The starting design is a 68-residue minibinder, modelled against an iron-sulfur cluster assembly accessory protein from Cyanobacterium.

The target sequence is MINLTQSAIAEIIRLKKSNSLSQSFLRIRINQGGCADLLYHLGFDEQISEGDRTFNHHEEIAIVVDEQSYNYVQDLVIDYAEDLMGGSFQYQNPQAENHCNCGISFSLASN

The binder begins as SEYRAFKREMAPDLREFYRRQGYDSSNAFNLARHFFRQNEREIEERVRGATREEREELRREMLELAAQ

Predicted structure:
Amino acid sequence: MINLTQSAIAEIIRLKKSNSLSQSFLRIRINQGGCADLLYHLGFDEQISEGDRTFNHHEEIAIVVDEQSYNYVQDLVIDYAEDLMGGSFQYQNPQAENHCNCGISFSLASN
Amino acid sequence: SEYRAFKREMAPDLREFYRRQGYDSSNAFNLARHFFRQNEREIEERVRGATREEREELRREMLELAAQ
């Protein structure tokens, strides 16, 4: 299952409140790109399409993942961390064979 | 340091550059941080003692490099 840490939950709620997105879903998508083939994308979406998978891990956060992206993220952990430059989401994907040092890209084992 | 000041001045433009390519704000932040890590030595060398005009040129060149 996709998991959000407490820090990620807090930041997502803050973003929804700050941007008047209380009715939106957290959209997780895997795109092609980045230094390692596959790229995480987080956004807010008010629409659910046919084939989407939905998850309610937190009372205030509904997650939506398109069918194609779902296969890449089943054990994904989304964290949020701050450093001297500010904060950003961090991704931990046990299914990934490699992670790029950029922190937003990964690869899977070859089929 | 002059490097940290340069990074602070350039980082917003670099993050906006990545956002315009379709990266979400968090990814844009991570990419900008990664870019600076990859180019730290070159930037440190070129910014040391640089005039305002030389820093502007360096900034423009680094943004062009990120576009590659």

The binder's second helix does most of the touching. Its Ser26 and Asn30 hydrogen-bond to the backbone of target Phe89, Asn27 does the same at target Tyr40, and Asp24, in the preceding loop, reaches the backbone of target Leu42. Binder Tyr23, Asn27, Asn30 and Leu31 gather around target Ile104, while Lys7 and Phe29 meet target Met85. Farther along, binder Arg33 forms a salt bridge with target Asp83, and His34 rests against target Asn101 and Cys102.

All structures and binding changes here are computed, and none is measured. Each variant is compared with the working design, the best so far. Throughout, the substituted residues are the binder's, and the partners they touch are the target's.

We begin with Arg33Lys, where predicted affinity is retained. Lysine keeps the salt bridge with Asp83, so either positive side chain seems to serve. Binder Arg37 also gains a hydrogen bond to the backbone of Asn101, without evident benefit, and we keep the starting design.

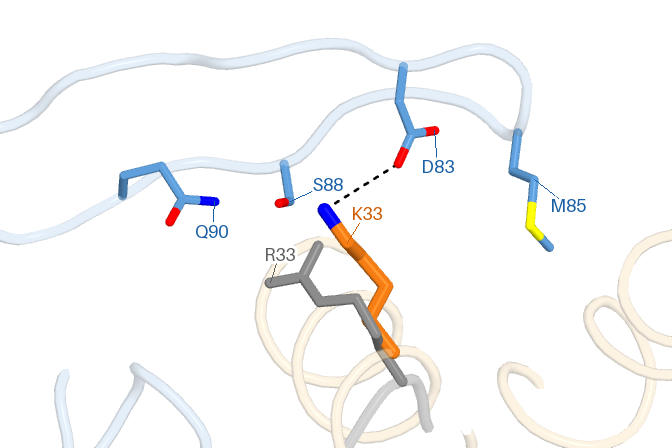
Arg33Lys near target Asp83, Met85 and Ser88, with the old side chain gray, the new one orange and target residues blue. In every panel, a dashed line is a polar contact in that particular model; some don't hold up in repeat predictions, and the text doesn't count them.

What His34Tyr does to predicted binding is essentially nothing. The larger ring lies against Asn101 and Cys102 just as histidine does, finding no new partner on this loop. Histidine stays.

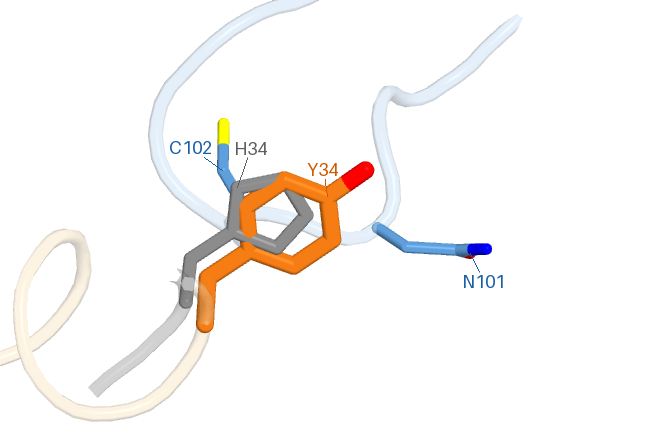
His34Tyr beside target Asn101 and Cys102.

With Leu31Ile, modelled binding stays put. Both side chains are hydrophobic, equal in size and in contact with Ile104, which appears indifferent to where they branch. We keep leucine.

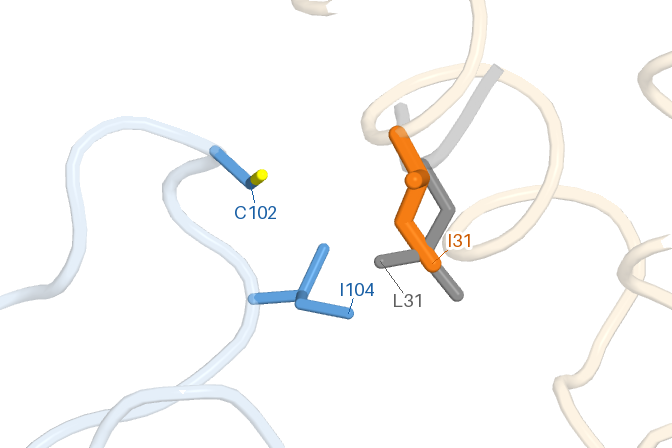
Leu31Ile with target Cys102 and Ile104.

For Ser26Ala, predicted affinity is greatly diminished. Serine sits against Ser88 and Phe89 and hydrogen-bonds to the latter's backbone, whereas the alanine variant cannot be placed reliably at all. Only a hydroxyl has gone, which suggests that a small polar group matters beside this strand.

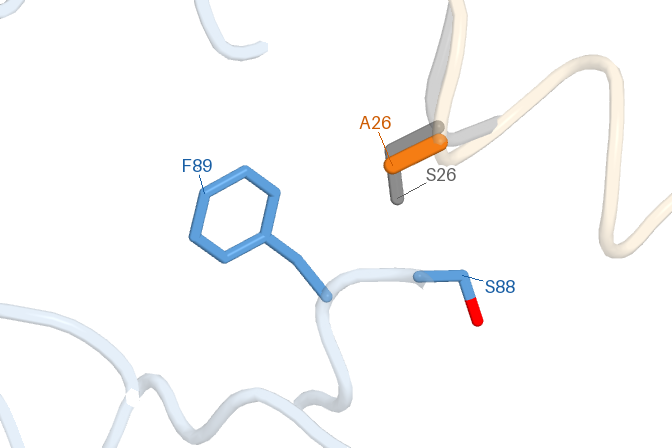
Ser26Ala, laid onto the earlier design's pose, with target Ser88 and Phe89.

The Asn27Met variant sharply reduces predicted binding. Asparagine bonds to the backbone of Tyr40 while touching Ile104. Methionine is longer and has no amide to offer that backbone, which may be why no dependable complex emerges.

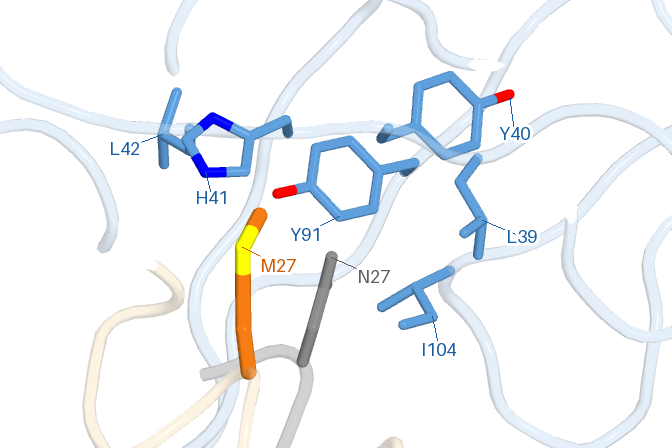
Asn27Met among target Tyr40, Leu42 and Ile104.

What happens with Asn30Asp is that computed binding goes far down. Asparagine bonds to Ser88 and the Phe89 backbone and leans on Ile104; with aspartate, the docking becomes uncertain. The shape is almost identical, so the likely trouble is losing a hydrogen-bond donor and bringing a negative charge into the interface.

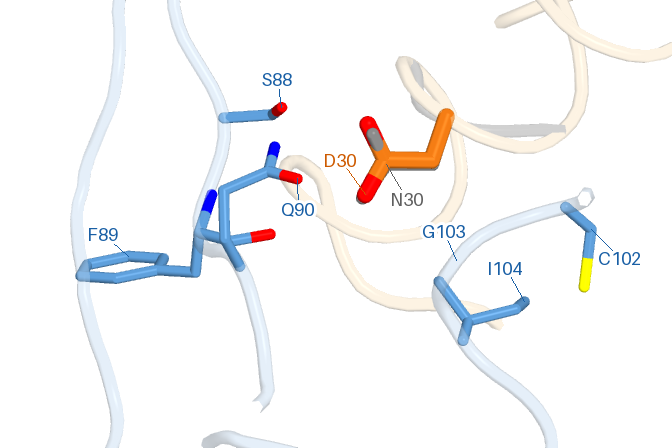
Asn30Asp, overlaid on the earlier pose, with target Ser88, Phe89 and Ile104.

Returning to position 27 with Asn27Phe, we find predicted affinity much diminished. An aromatic ring might suit Ile104, but it cannot replace the hydrogen bond to Tyr40 and probably needs more room. The binder has no trustworthy placement.

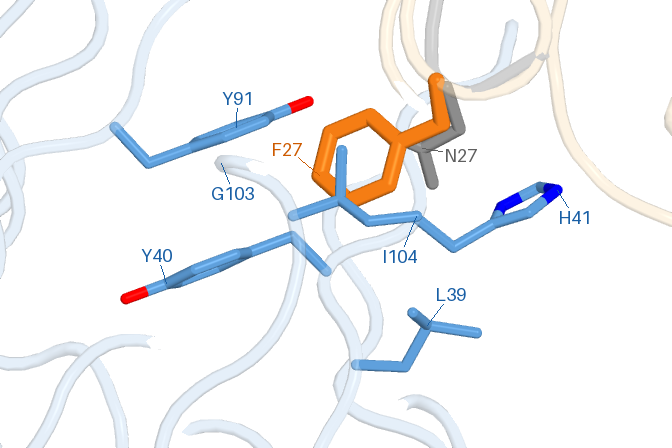
Asn27Phe, overlaid on the earlier pose, near target Tyr40, Tyr91 and Ile104.

Asn27His also reduces modelled binding severely, again leaving the arrangement unresolved. Histidine can donate and accept hydrogen bonds, so polarity alone is apparently insufficient. Taken together, these substitutions suggest that the space between Tyr40 and Ile104 calls for asparagine's particular size and geometry.

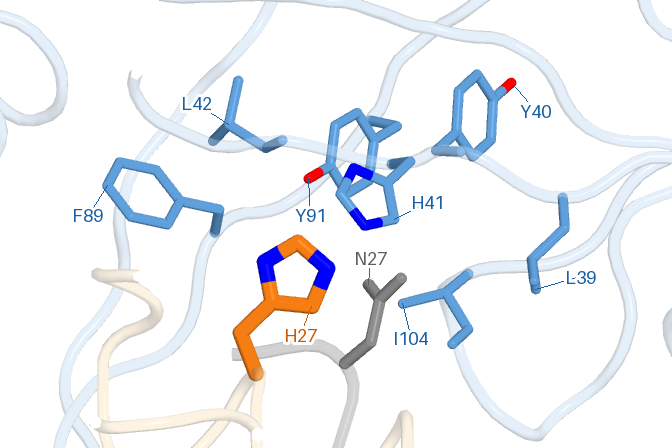
Asn27His among target Tyr40, Phe89 and Ile104.

With His34Asn, predicted binding holds steady. The smaller side chain lets go of Asn101 but still touches Cys102, so a ring seems dispensable in this setting. The starting sequence remains our working design.

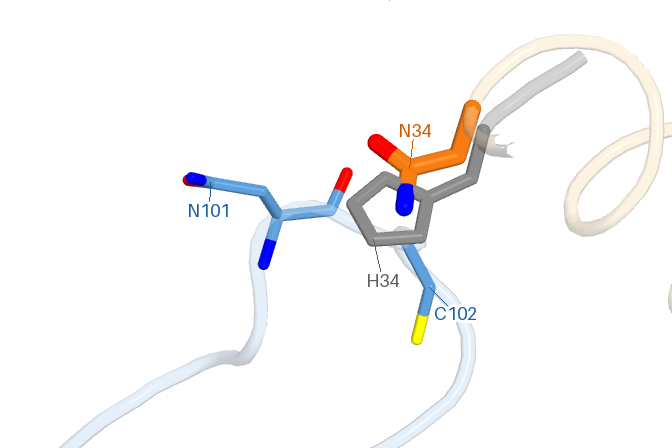
His34Asn next to target Asn101 and Cys102.

For the pair Asp24Leu/Ser26Ala, computed affinity is greatly diminished. The original residues bond to the backbones of Leu42 and Phe89, and their nonpolar replacements yield no convincing complex. Since Ser26Ala does this by itself, we learn little about the leucine.

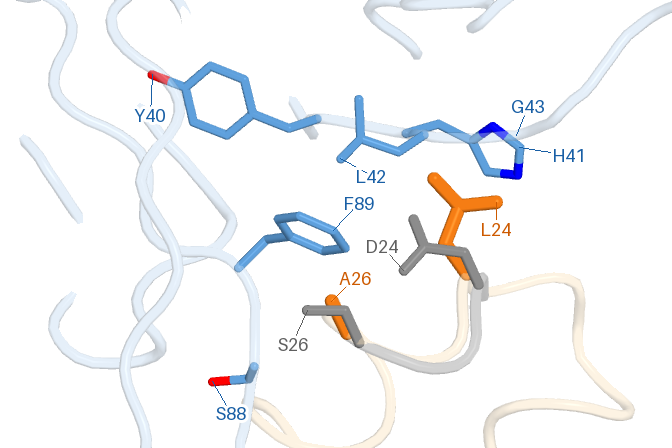
Asp24Leu/Ser26Ala, laid onto the earlier pose, with target His41, Leu42, Ser88 and Phe89.

What Lys7Tyr/Asp24Glu does to predicted binding is improve it. Tyrosine takes over lysine's contact with Met85, offering an aromatic face to a hydrophobic side chain. Glutamate preserves the bond to the Leu42 backbone and, being one carbon longer, also reaches His41. Either could account for the gain, and both enter the working design.

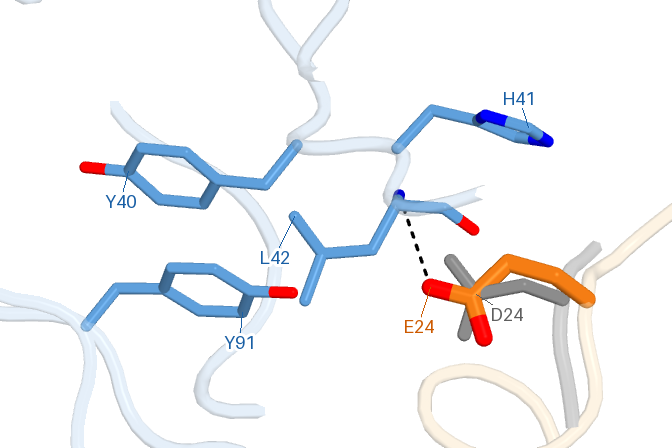
Asp24Glu with target Tyr40, His41 and Leu42.

With Phe29Asn, modelled binding goes up. Phenylalanine lies across the stretch from Met85 to Ser88; asparagine trades that contact for a hydrogen bond to the backbone of Gly87. Binder Arg33 now bonds to the Gly86 backbone and touches Ser88. Glycines leave their backbone accessible, so a smaller residue may allow a better fit here.

There are losses too. Binder Ser26 gives up its bond to Phe89, so that bond alone cannot explain serine's importance, and binder Asn30 loses bonds to Ser88 and Gln90. We carry Asn29 forward.

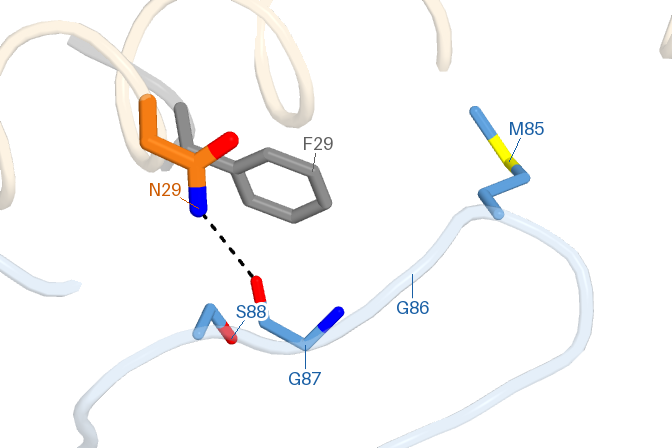
Phe29Asn along target Met85, Gly86, Gly87 and Ser88.

When we try His34Tyr in this background, predicted affinity is diminished. Histidine here makes a hydrogen bond to the Asn101 backbone, and tyrosine keeps only the contact with Asn101 and Cys102. That may explain why a formerly neutral substitution now has a cost, although other things move too. The bonds just lost by binder Ser26 and Asn30 return, while Glu24 slips off Leu42 and Arg33 off Ser88. We stay with histidine.

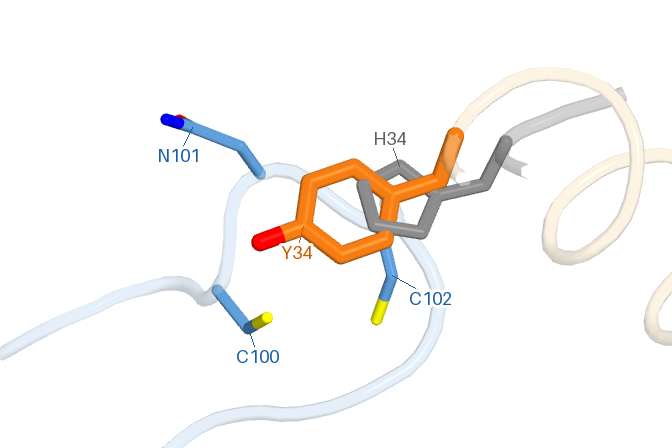
His34Tyr beside target Cys100, Asn101 and Cys102.

The Ser25Asp/Arg33His/His34Tyr variant reduces predicted binding drastically. Neither serine nor aspartate at 25 has a consistent partner. His33 touches Met85 but gives up arginine's salt bridge with Asp83, its bond to Gly86 and its contact with Ser88, and Tyr34 again lacks the bond to Asn101. Binder Asn30 regains its bond to Ser88. The lost polar links plausibly hurt, but we cannot apportion the drop among the substitutions.

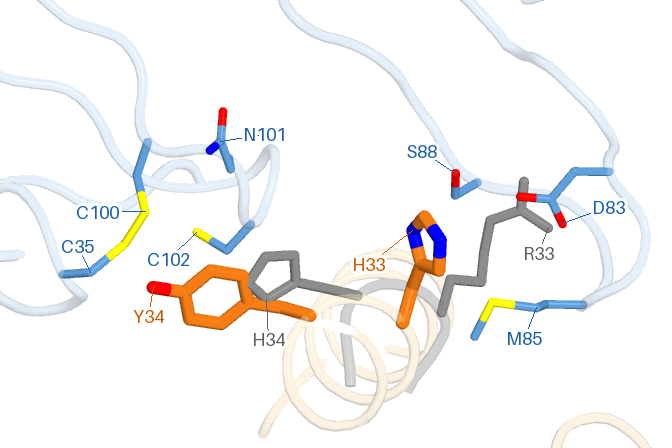
Arg33His/His34Tyr with target Asp83, Met85, Asn101 and Cys102.

What happens with Glu24Leu is that computed binding falls steeply. Glutamate lies against His41 and Leu42 and bonds to the Leu42 backbone; with leucine, the binder finds no reliable seat. This time the leucine is tested alone. Since aspartate and glutamate both support a complex, this strand edge seems to want a hydrogen-bond acceptor.

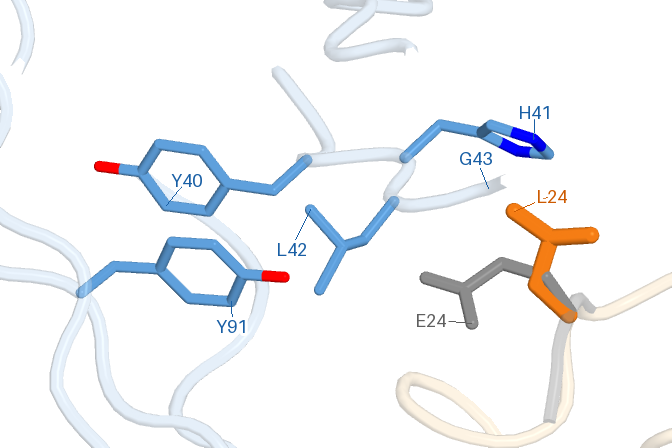
Glu24Leu, overlaid on the earlier pose, with target Tyr40, His41 and Leu42.

For Asn30Tyr, predicted affinity is heavily diminished, and the modelled arrangement is doubtful. Asparagine fits against Ile104 while bonding to the Phe89 backbone, and a bulky ring probably cannot do both. Together with the aspartate result, this points to a need for a compact, neutral amide.

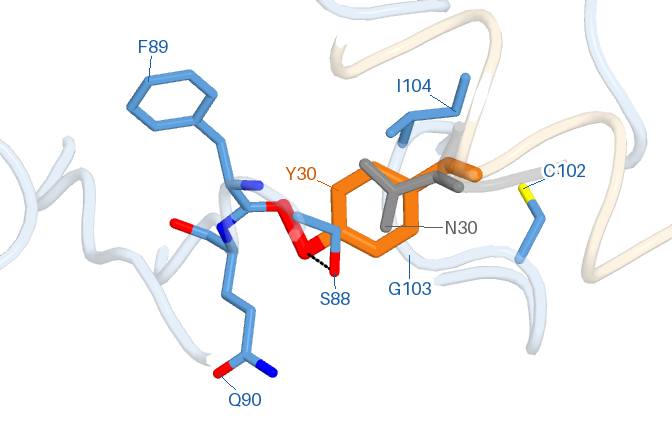
Asn30Tyr among target Ser88, Phe89, Gly103 and Ile104.

What Asn29Ile/His34Tyr/Phe36Leu does to modelled binding is improve it. Isoleucine exchanges the Gly87 hydrogen bond for contact from Met85 through Ser88. Tyr34 again lacks the bond to Asn101, and Leu36 keeps phenylalanine's contact with Met85.

The binder's first helix also engages more, with Tyr7 touching Leu84, Ala11 touching Met85 and Arg15 bonding to the Met85 backbone, although Glu24 eases off Leu42 and Arg33 off Ser88. A snugger fit around Met85 may be responsible, but no single substitution can claim the gain. All three join the working design.

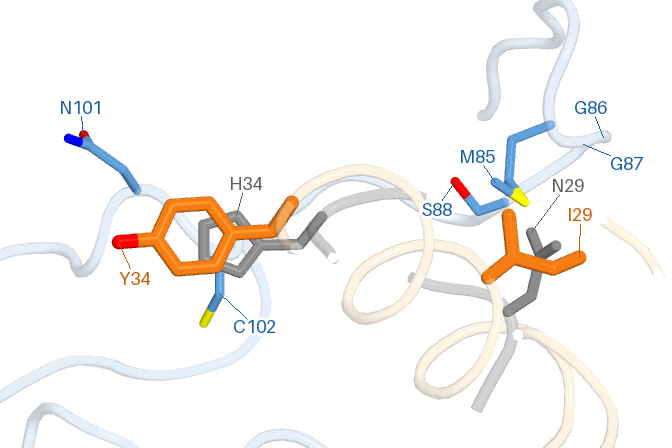
Asn29Ile/His34Tyr with target Met85, Gly87, Ser88, Asn101 and Cys102.

With Arg33His on its own, predicted binding goes up. Arginine's salt bridge with Asp83 and its bonds to Gly86 and Ser88 give way to a hydrogen bond with Asp83 and close contact with Asp83, Met85 and Ser88. The whole binder shifts. Its Glu24 and Ser26 settle against Leu42 and its Ser25 meets target Leu15, while its Ala11 and Arg15 leave Met85.

Histidine reaches Asp83 here, which it does not in Ser25Asp/Arg33His/His34Tyr, so its value seems to depend on its neighbors and the seating they allow. His33 is carried forward.

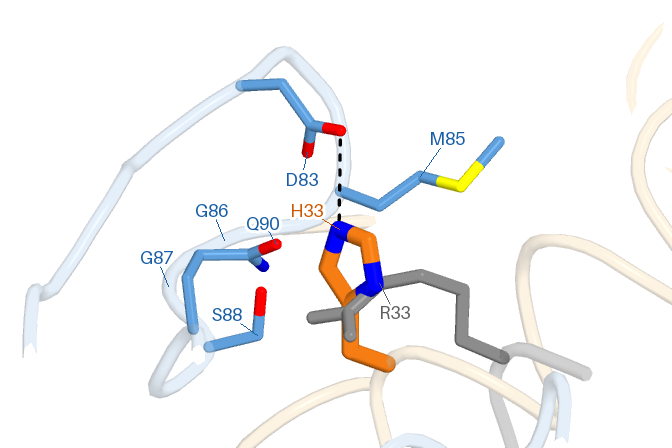
Arg33His with target Asp83, Met85, Gly86 and Ser88.

For Leu36Ala, computed affinity is retained. Even alanine touches Met85, and binder His33 gains a contact with Gly86, so bulk at 36 appears unnecessary. With nothing clearly gained, leucine stays.

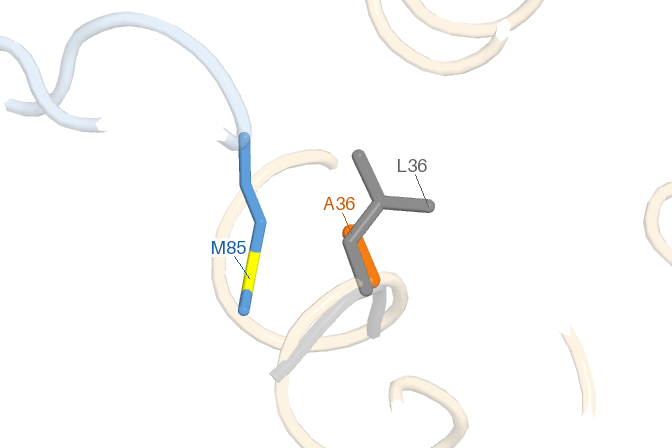
Leu36Ala beside target Met85.

The best design overall is therefore the one that adds Arg33His. Relative to the start, it carries Lys7Tyr/Asp24Glu/Phe29Ile/Arg33His/His34Tyr/Phe36Leu. It is predicted to bind far better, and its interface is modelled with confidence.

Its sequence is SEYRAFYREMAPDLREFYRRQGYESSNAINLAHYFLRQNEREIEERVRGATREEREELRREMLELAAQ

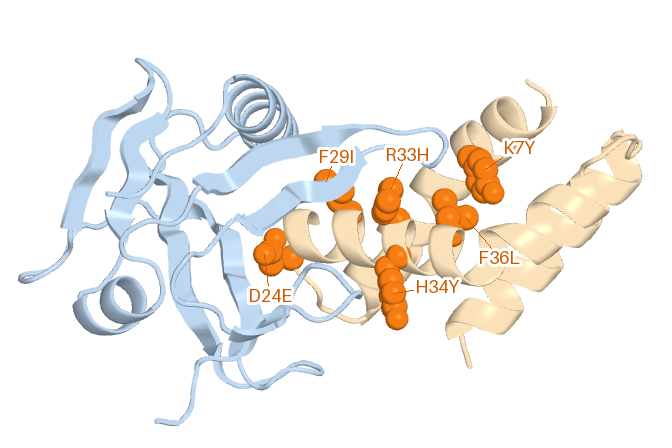
The whole final complex, with the target pale blue, the binder pale orange and side chains that differ from the start as orange spheres.

So what does this target want? The predictions favor, above all, polar binder residues fitted to its strands. That means an acidic side chain at 24 for the Leu42 backbone, serine at 26 against Leu42 and Phe89, asparagine at 27 for the Tyr40 backbone, and asparagine at 30 for the backbones of Phe89 and Gly103. They disfavor leucine at 24, alanine at 26, longer or ring-bearing residues at 27, and aspartate or tyrosine at 30.

Around this core, they favor hydrophobic contact, with leucine or isoleucine at binder position 31 for target Ile104, and a cradle for target Met85, formed in the final design by binder Tyr7, His33, Leu36, Arg37 and Glu40. Position 33 does well when it engages target Asp83, whether through a positive charge or a suitably placed histidine. At 29, the better designs carry something smaller than phenylalanine, and the final isoleucine lies against target Leu15. Position 36 tolerates a small side chain, while the preference at 34 changes with its surroundings, so substitutions on this outer part of the interface are best judged afresh whenever their neighbors change.